# A nanobody against a PIN domain protein

The surface this nanobody covers is a largely helical, partly hydrophobic patch on a predicted nucleic acid-binding PIN domain protein from Eubacteriales.

Target: MIICNSGPLITLSKIGYLHLLPAIFGRIFIPEAVYNEVVENGAGLPGAEEVRNADFIRVLKVENQLAVNILLGHLDLGETEVIVLAKEKNAKAVLLDDRKARTYARGADIEVFGTMFVLYSGLRRGLIKDSYEELLTKLHRAGMRIADHIVARLYEQ

Starting nanobody: QVQLQESGGGLVQAGGSLRLSCAGSGRTLSTYILAWFRQAPGKEREFVSSISARGGVTVYRDSVKGRFTIARDNAANAVYLQMNSLKPEDTAVYYCAAYDVLSGQGYWGQGTQVTVSS

A model of the two together, with the target as the first chain:
Amino acid sequence: MIICNSGPLITLSKIGYLHLLPAIFGRIFIPEAVYNEVVENGAGLPGAEEVRNADFIRVLKVENQLAVNILLGHLDLGETEVIVLAKEKNAKAVLLDDRKARTYARGADIEVFGTMFVLYSGLRRGLIKDSYEELLTKLHRAGMRIADHIVARLYEQ
Amino acid sequence: QVQLQESGGGLVQAGGSLRLSCAGSGRTLSTYILAWFRQAPGKEREFVSSISARGGVTVYRDSVKGRFTIARDNAANAVYLQMNSLKPEDTAVYYCAAYDVLSGQGYWGQGTQVTVSS
């Protein structure tokens, strides 16, 4: 079971690679807060239609509101629900990009993947046809804050 | 299992101060995020303040910022809420709460009554 935050969904949608998620992980789970952020509050923006129509995405409700209310303010609502849902469901891993959120997930004994892992895996599987310059341009336009040399390393060997 | 016991509630006049304490037993709380909530008659339980496991991050409800201070003492296995400049609107049962991100376990205390008279 892999639980995904909004950041990877939005970024992958903007760069045209949301389909990497089912190819790598199969079914993806998201909390209601992430669905609301991307689909409802993000209506008309990149990711909204893609996530709404994705049959590989399952939306789950977080039940532990004590945990949500305690973590809120330390993390945003989407990140909070990803971590709380992962503990509720004994999920093996989460998809998170934010450094603070990743630190909390590791402290909760949850394996953490990010958008860059998805892109690396997509390249190794031959699922990404963009060159280094094309992918770098797409990532910058999508607003992903990542050093150019880290993107370049995805294309090495 | 963790048990939480609050103390320090009572009756105080507006503008006064109280210090709430919450002692944990059964397990050390050093890995827990600790928090205070409150519930006024006829209202839902609401968040007041929280403090991270290492104490470096504190969060406050807007209506109590600058008046209330949360602190923890891991050696004493306890969390405190210093409440200054109390208002009648602060009248509620105050609950201690704890959540451990590693185990996914959370606990409530029994509550302590705070009454602020005008």
């Amino acid at each position: 079971m892999i639980i995904c935050n909004s950041g990877p969904l939005i970024t992958l949608s903007k760069i045209g690679y949301l389909h990497l998620l089912p190819a790598i992980f199969g079914r993806i789970f998201i909390p209601e807060a992430v669905y609301n952020e991307v689909v409802e509050n993000g209506a008309g923006l990149p990711g909204a239609e893609e996530v709404r129509n994705a049959d590989f995405i399952r939306v789950l409700k977080v039940e532990n509101q004590l945990a949500v209310n305690i973590l809120l303010g330390h993390l945003d609502l989407g990140e909070t629900e990803v971590i709380v849902l992962a503990k509720e469901k004994n999920a093996k891993a989460v998809l998170l990009d934010d450094r603070k959120a990743r630190t909390y997930a590791r402290g909760a004994d949850i394996e953490v993947f990010g958008t860059m892992f998805v892109l690396y895996s997509g390249l190794r599987r031959g699922l990404i046809k963009d060159s280094y310059e094309e992918l770098l341009t797409k990532l910058h336009r999508a607003g992903m804050r990542i050093a150019d040399h880290i993107v370049a390393r995805l294309y090495e060997q | 299992q963790v048990q939480l016991q609050e103390s320090g509630g009572g009756l105080v006049q507006a503008g006064g101060s109280l210090r709430l304490s919450c002692a944990g037993s059964g397990r050390t709380l050093s890995t827990y995020i600790l928090a205070w909530f409150r519930q006024a008659p006829g209202k839902e339980r609401e968040f007041v303040s929280s403090i991270s496991a290492r104490g470096g991050v504190t969060v406050y409800r807007d209506s109590v910022k600058g008046r209330f201070t949360i602190a923890r003492d891991n050696a004493a296995n306890a969390v405190y809420l210093q409440m200054n400049s109390l208002k009648p609107e602060d009248t509620a049962v105050y609950y201690c709460a704890a959540y451990d991100v590693l185990s996914g376990q959370g606990y409530w205390g029994q509550g302590t009554q705070v009454t602020v008279s005008s």

Numbering is sequential along each chain. Every structure and binding outcome here comes from computation, not measurement.

On the target, the patch centres on a helix bearing Leu66, Ala67, Ile70 and Leu71, followed by a loop bearing His74. Lys87, Tyr104 and Ala108 lie on other helices. All swaps are in the nanobody, and each variant is compared with the reference, the best design so far.

## CDR3 and the central helix

What happens with aspartate in place of Tyr99 and leucine in place of Gly106, both in CDR3? The pair is predicted to weaken binding greatly. In the reference, Tyr99 rests against target Ala67, Ile70 and Leu71, while Gly106 grazes Leu66. The variant cannot be placed reliably. A charge on that nonpolar surface is a plausible cause, though neither swap is tested alone.

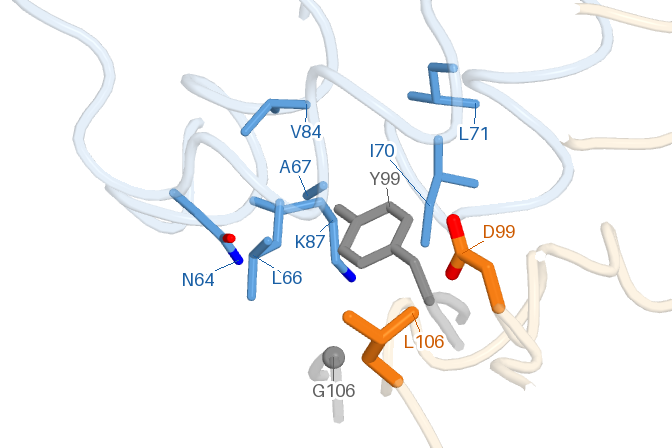
Aspartate in place of Tyr99 and leucine in place of Gly106, with old side chains gray, new ones orange and target residues, including Leu66, Ile70 and Leu71, blue. These views use one predicted model apiece and draw its polar contacts as dashes; some don't hold up in repeat predictions, and the text doesn't count them.

How does tyrosine in place of Gly104 fare in CDR3? It is predicted to diminish binding sharply. The glycine only brushes target Asn64 and Lys87, and no dependable complex emerges without it. The loop may need glycine's flexibility or lack room for a ring.

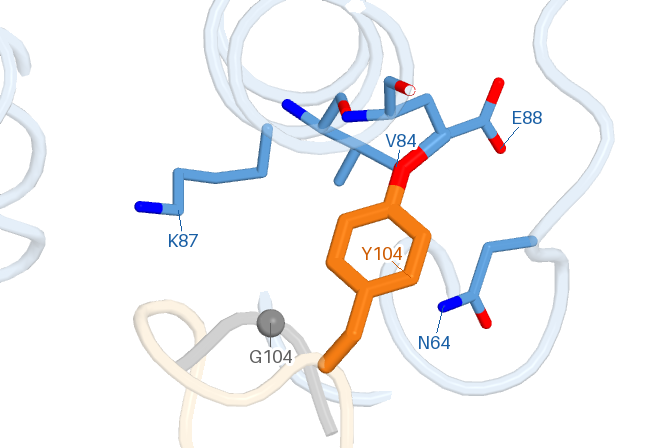
Tyrosine in place of Gly104, with target Asn64, Val84 and Lys87.

What of glutamate in place of Tyr99 with phenylalanine in place of Val101? Together they are predicted to weaken binding severely. Val101, also in CDR3, normally meets target Ala108, but the variant's position is uncertain. Either an acid facing Ile70 and Leu71 or an oversized neighbouring ring could be responsible.

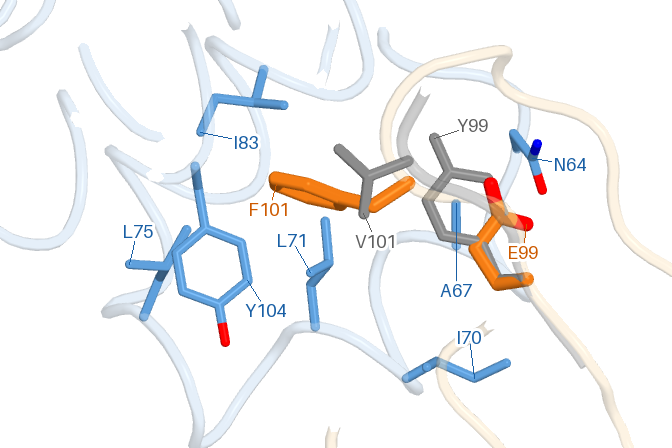
Phenylalanine in place of Val101 and glutamate in place of Tyr99, laid onto the reference pose, with target Ile70, Leu71 and Tyr104.

And serine in place of Ile51, in CDR2, with isoleucine in place of Tyr99? This variant is predicted to diminish binding greatly. Ile51 hardly reaches target His74, and the new contacts cannot be trusted. Isoleucine at 99 stays hydrophobic but may cover the helix poorly, while serine at 51 could loosen the nanobody's own core.

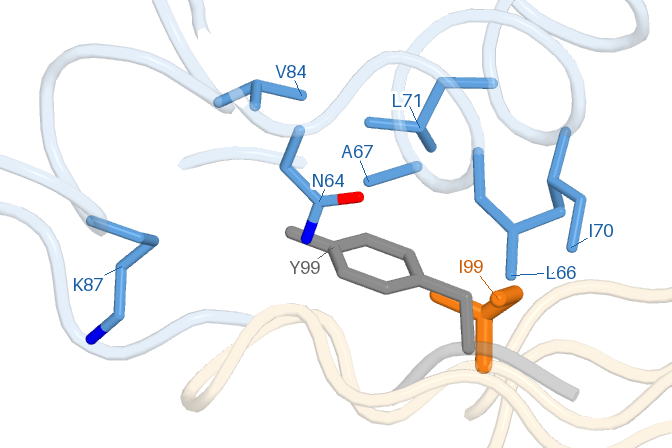
Isoleucine in place of Tyr99, with target Ala67, Ile70 and Leu71.

What does arginine in place of both Ser103 and Gly106 do? It is predicted to weaken binding drastically. These small CDR3 residues skim target Lys87 and Leu66, respectively, and the variant finds no convincing fit. Positive charge beside a lysine and a leucine may be unwelcome.

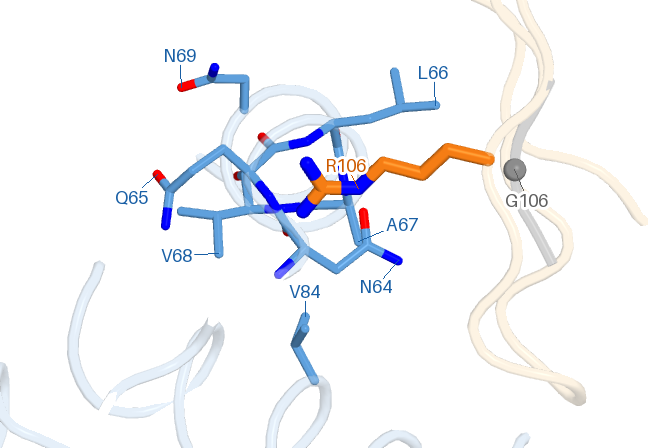
Arginine in place of Gly106, laid onto the reference pose, with target Asn64, Leu66 and Ala67.

## CDR2, His74 and the neighbouring helices

How do serine in place of Val59, in CDR2, and alanine in place of Tyr99 perform? They are predicted to diminish binding steeply. Val59 lies against target Gly73 and His74, and Tyr99 against the central helix. Shrinking both probably removes useful nonpolar surface, although the modelled complex is too uncertain to show it.

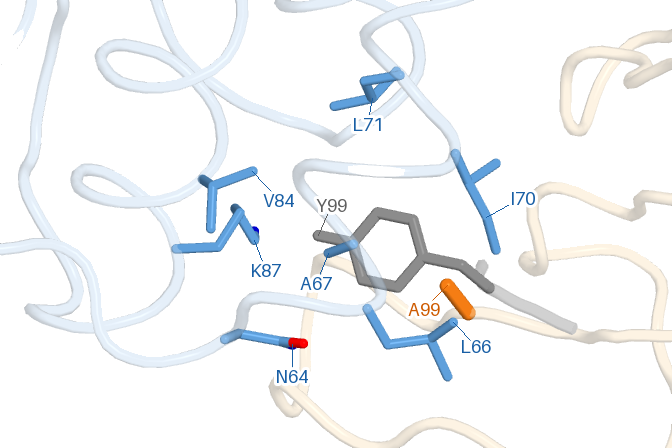
Alanine in place of Tyr99, with target Ala67, Ile70 and Leu71.

What follows from serine in place of Val57, also in CDR2? This swap is predicted to boost binding. Valine presses against target His74, whereas serine only lightly touches His74 and Lys100. Lighter contact does not itself explain the gain, but a small hydroxyl may suit this polar edge. The variant becomes the reference.

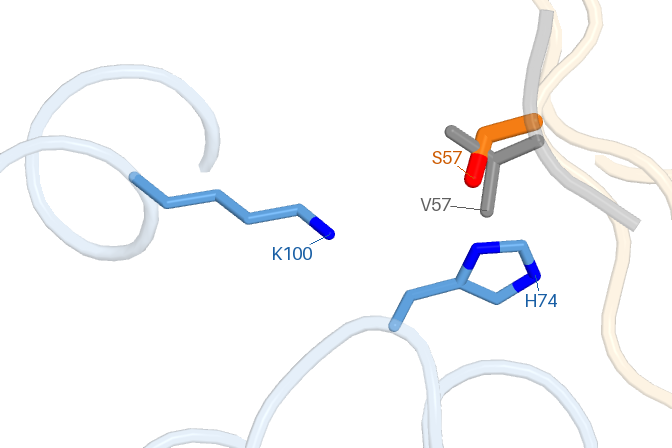
Serine in place of Val57, with target His74 and Lys100.

What about methionine in place of both Ile33, in CDR1, and Gly104? The combination is predicted to weaken binding greatly. Met33 keeps isoleucine's contacts with target Ile70 and Leu71 and adds His74 and Tyr104, while Met104 leans on Lys87. The added contacts do not account for the loss, though the earlier tyrosine swap also suggests that 104 tolerates bulk poorly.

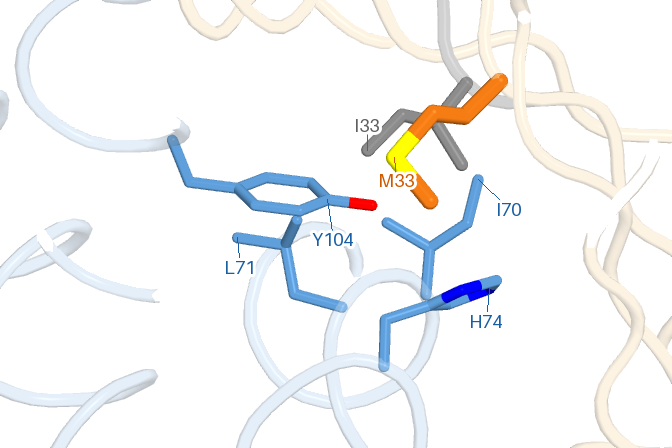
Methionine in place of Ile33, with target Ile70, Leu71, His74 and Tyr104.

How does tryptophan in place of Ser52, in CDR2, fare with isoleucine in place of Tyr99? The two are predicted to diminish binding heavily. Ser52 sits at the fringe of target His74 and Tyr104, and the variant has no trustworthy placement. Tryptophan may crowd that spot, and Tyr99's broad contact with the helix is again given up.

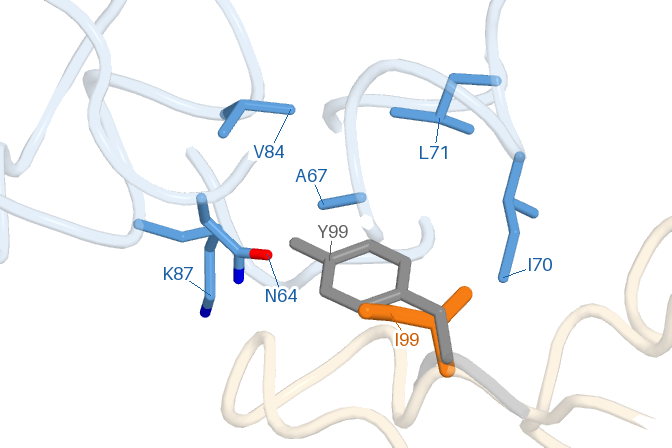
Isoleucine in place of Tyr99, with target Ala67, Ile70 and Leu71.

What comes of valine in place of Ile33 and leucine in place of Val101? They are predicted to strengthen binding. Val33 keeps the contacts with target Ile70 and Leu71, and Leu101 extends beyond Ala108 to Leu71 and Tyr104. Leucine may fill this hydrophobic recess better, though the credit cannot be divided. Both swaps join Ser57 in the reference.

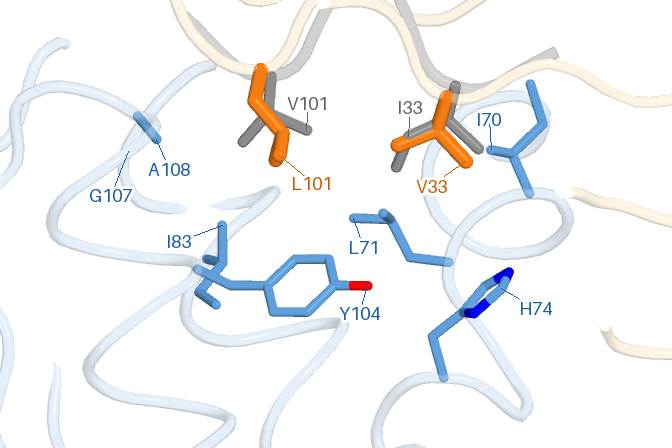
Leucine in place of Val101 and valine in place of Ile33, with target Ile70, Leu71, Tyr104 and Ala108.

## The rim near Tyr104 and Lys87

What happens with asparagine in place of Ser52 and, in CDR3, valine in place of Leu102? Predicted binding is essentially unchanged. Asn52 settles against target His74 and hydrogen-bonds to Tyr104. Val102 keeps the backbone hydrogen bond to Lys87 but loses leucine's contact with Asp109. Neither swap is carried forward.

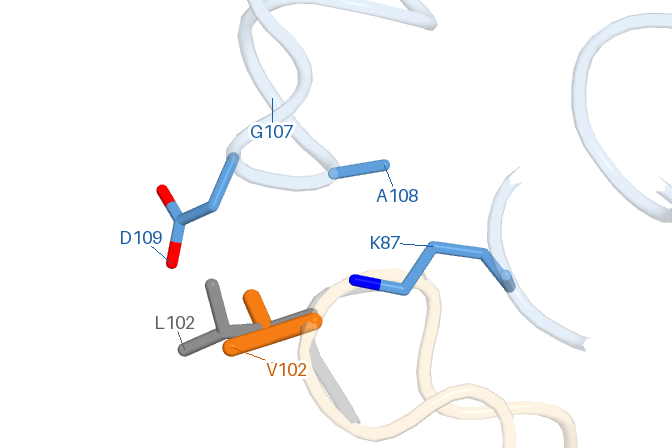
Valine in place of Leu102, with target Lys87, Ala108 and Asp109.

And asparagine in place of Ser52 alone? Binding is predicted to stay about level. The hydrogen bond to target Tyr104 forms again, but the nanobody's Val33 loses its contact with Leu71, perhaps cancelling any benefit.

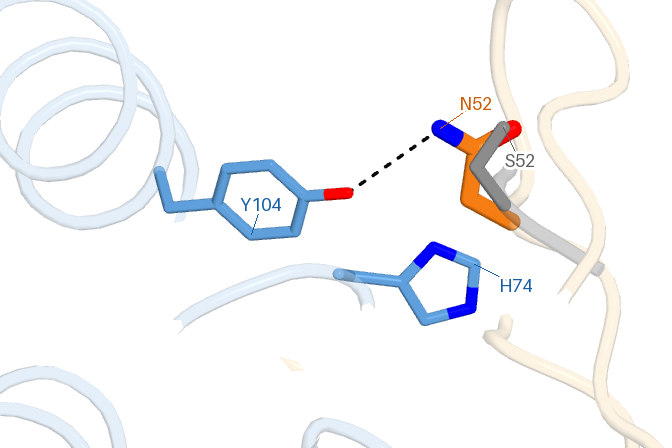
Asparagine in place of Ser52, with target His74 and Tyr104.

What about valine in place of Leu102 alone? This too leaves predicted binding much the same. The contact with target Asp109 goes and the bond to Lys87 stays, suggesting that the backbone matters more here than side-chain length.

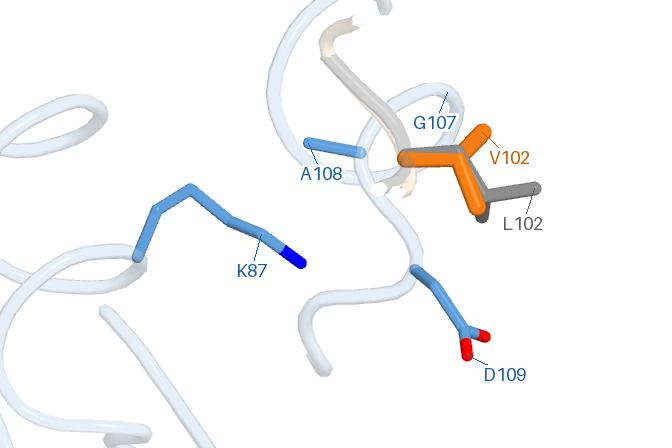
Valine in place of Leu102, with target Lys87 and Asp109.

## Along the Ile70 helix

How do methionine in place of Tyr32, in CDR1, and isoleucine in place of Gly106 perform? The pair is predicted to boost binding and enters the reference. Neither residue at 32 touches the target consistently. Ile106 nestles against target Leu66, Ala67 and Ile70, where glycine merely grazed Leu66. That hydrophobic contact is the likelier explanation, though it is not isolated. The earlier leucine at 106 came with the loss of Tyr99, which may have masked any benefit.

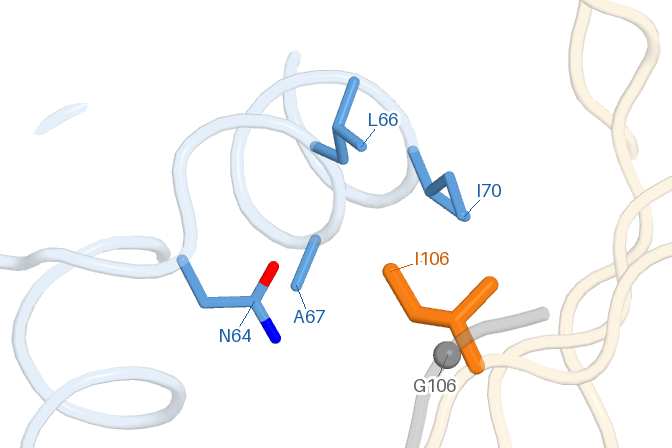
Isoleucine in place of Gly106, with target Leu66, Ala67 and Ile70.

What do glycine in place of Ser50, in CDR2, and tyrosine in place of Ser103 bring? They are predicted to weaken binding, so the reference stands. Ser50 touches target Ile70 and hydrogen-bonds to its backbone and to His74, whereas glycine only skims His74. Tyr103, like serine, scarcely meets Lys87. The lost hydrogen bonds probably matter most, though the swaps are not separated.

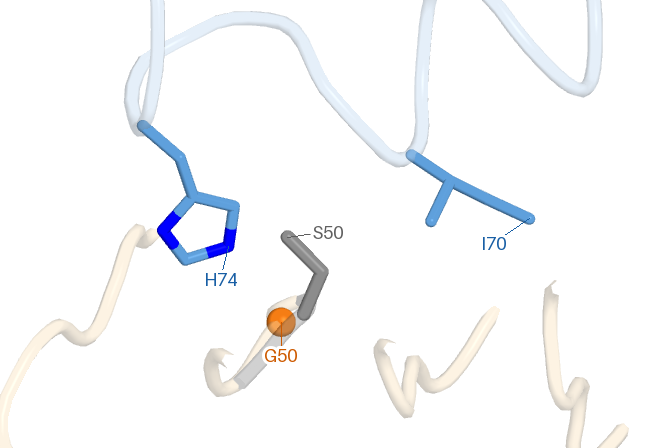
Glycine in place of Ser50, with target Ile70 and His74.

## What this target wants

The best design carries Met32, Val33, Ser57, Leu101 and Ile106. It is predicted to bind far more strongly than the start, with a confidently modelled interface in which Ser57 also hydrogen-bonds to target His74.

Final nanobody: QVQLQESGGGLVQAGGSLRLSCAGSGRTLSTMVLAWFRQAPGKEREFVSSISARGGSTVYRDSVKGRFTIARDNAANAVYLQMNSLKPEDTAVYYCAAYDLLSGQIYWGQGTQVTVSS

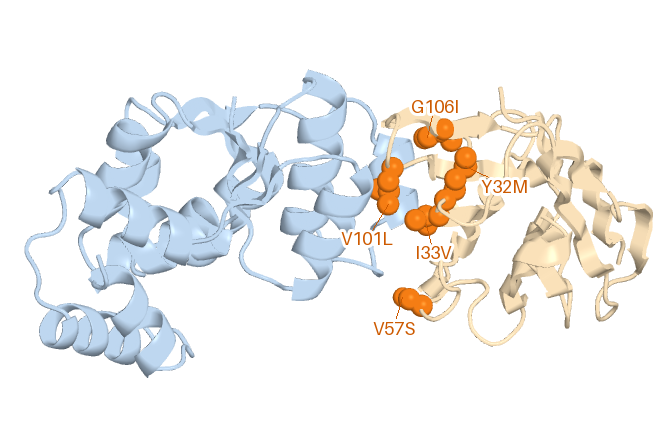
The final complex, with the target pale blue, the nanobody pale orange and side chains that differ from the start as orange spheres.

The predictions favor hydrophobic cover for the target's Leu66, Ala67, Ile70 and Leu71. The nanobody supplies it through Tyr99, Val33 and Ile106, supported by Ala35 and framework Phe37 and Trp108, while Leu101 bridges to target Tyr104 and Ala108. Around target His74, they favor small hydrogen-bonding serines at 50 and 57 beside Val59. Position 102 bonds to Lys87 through its backbone and accepts leucine or valine, and 52 accepts serine or asparagine.

The predictions argue against bulk at 104, arginines at 103 and 106 together, and replacing Tyr99. Every variant lacking that tyrosine is predicted to bind far more weakly, although each also carries a second swap.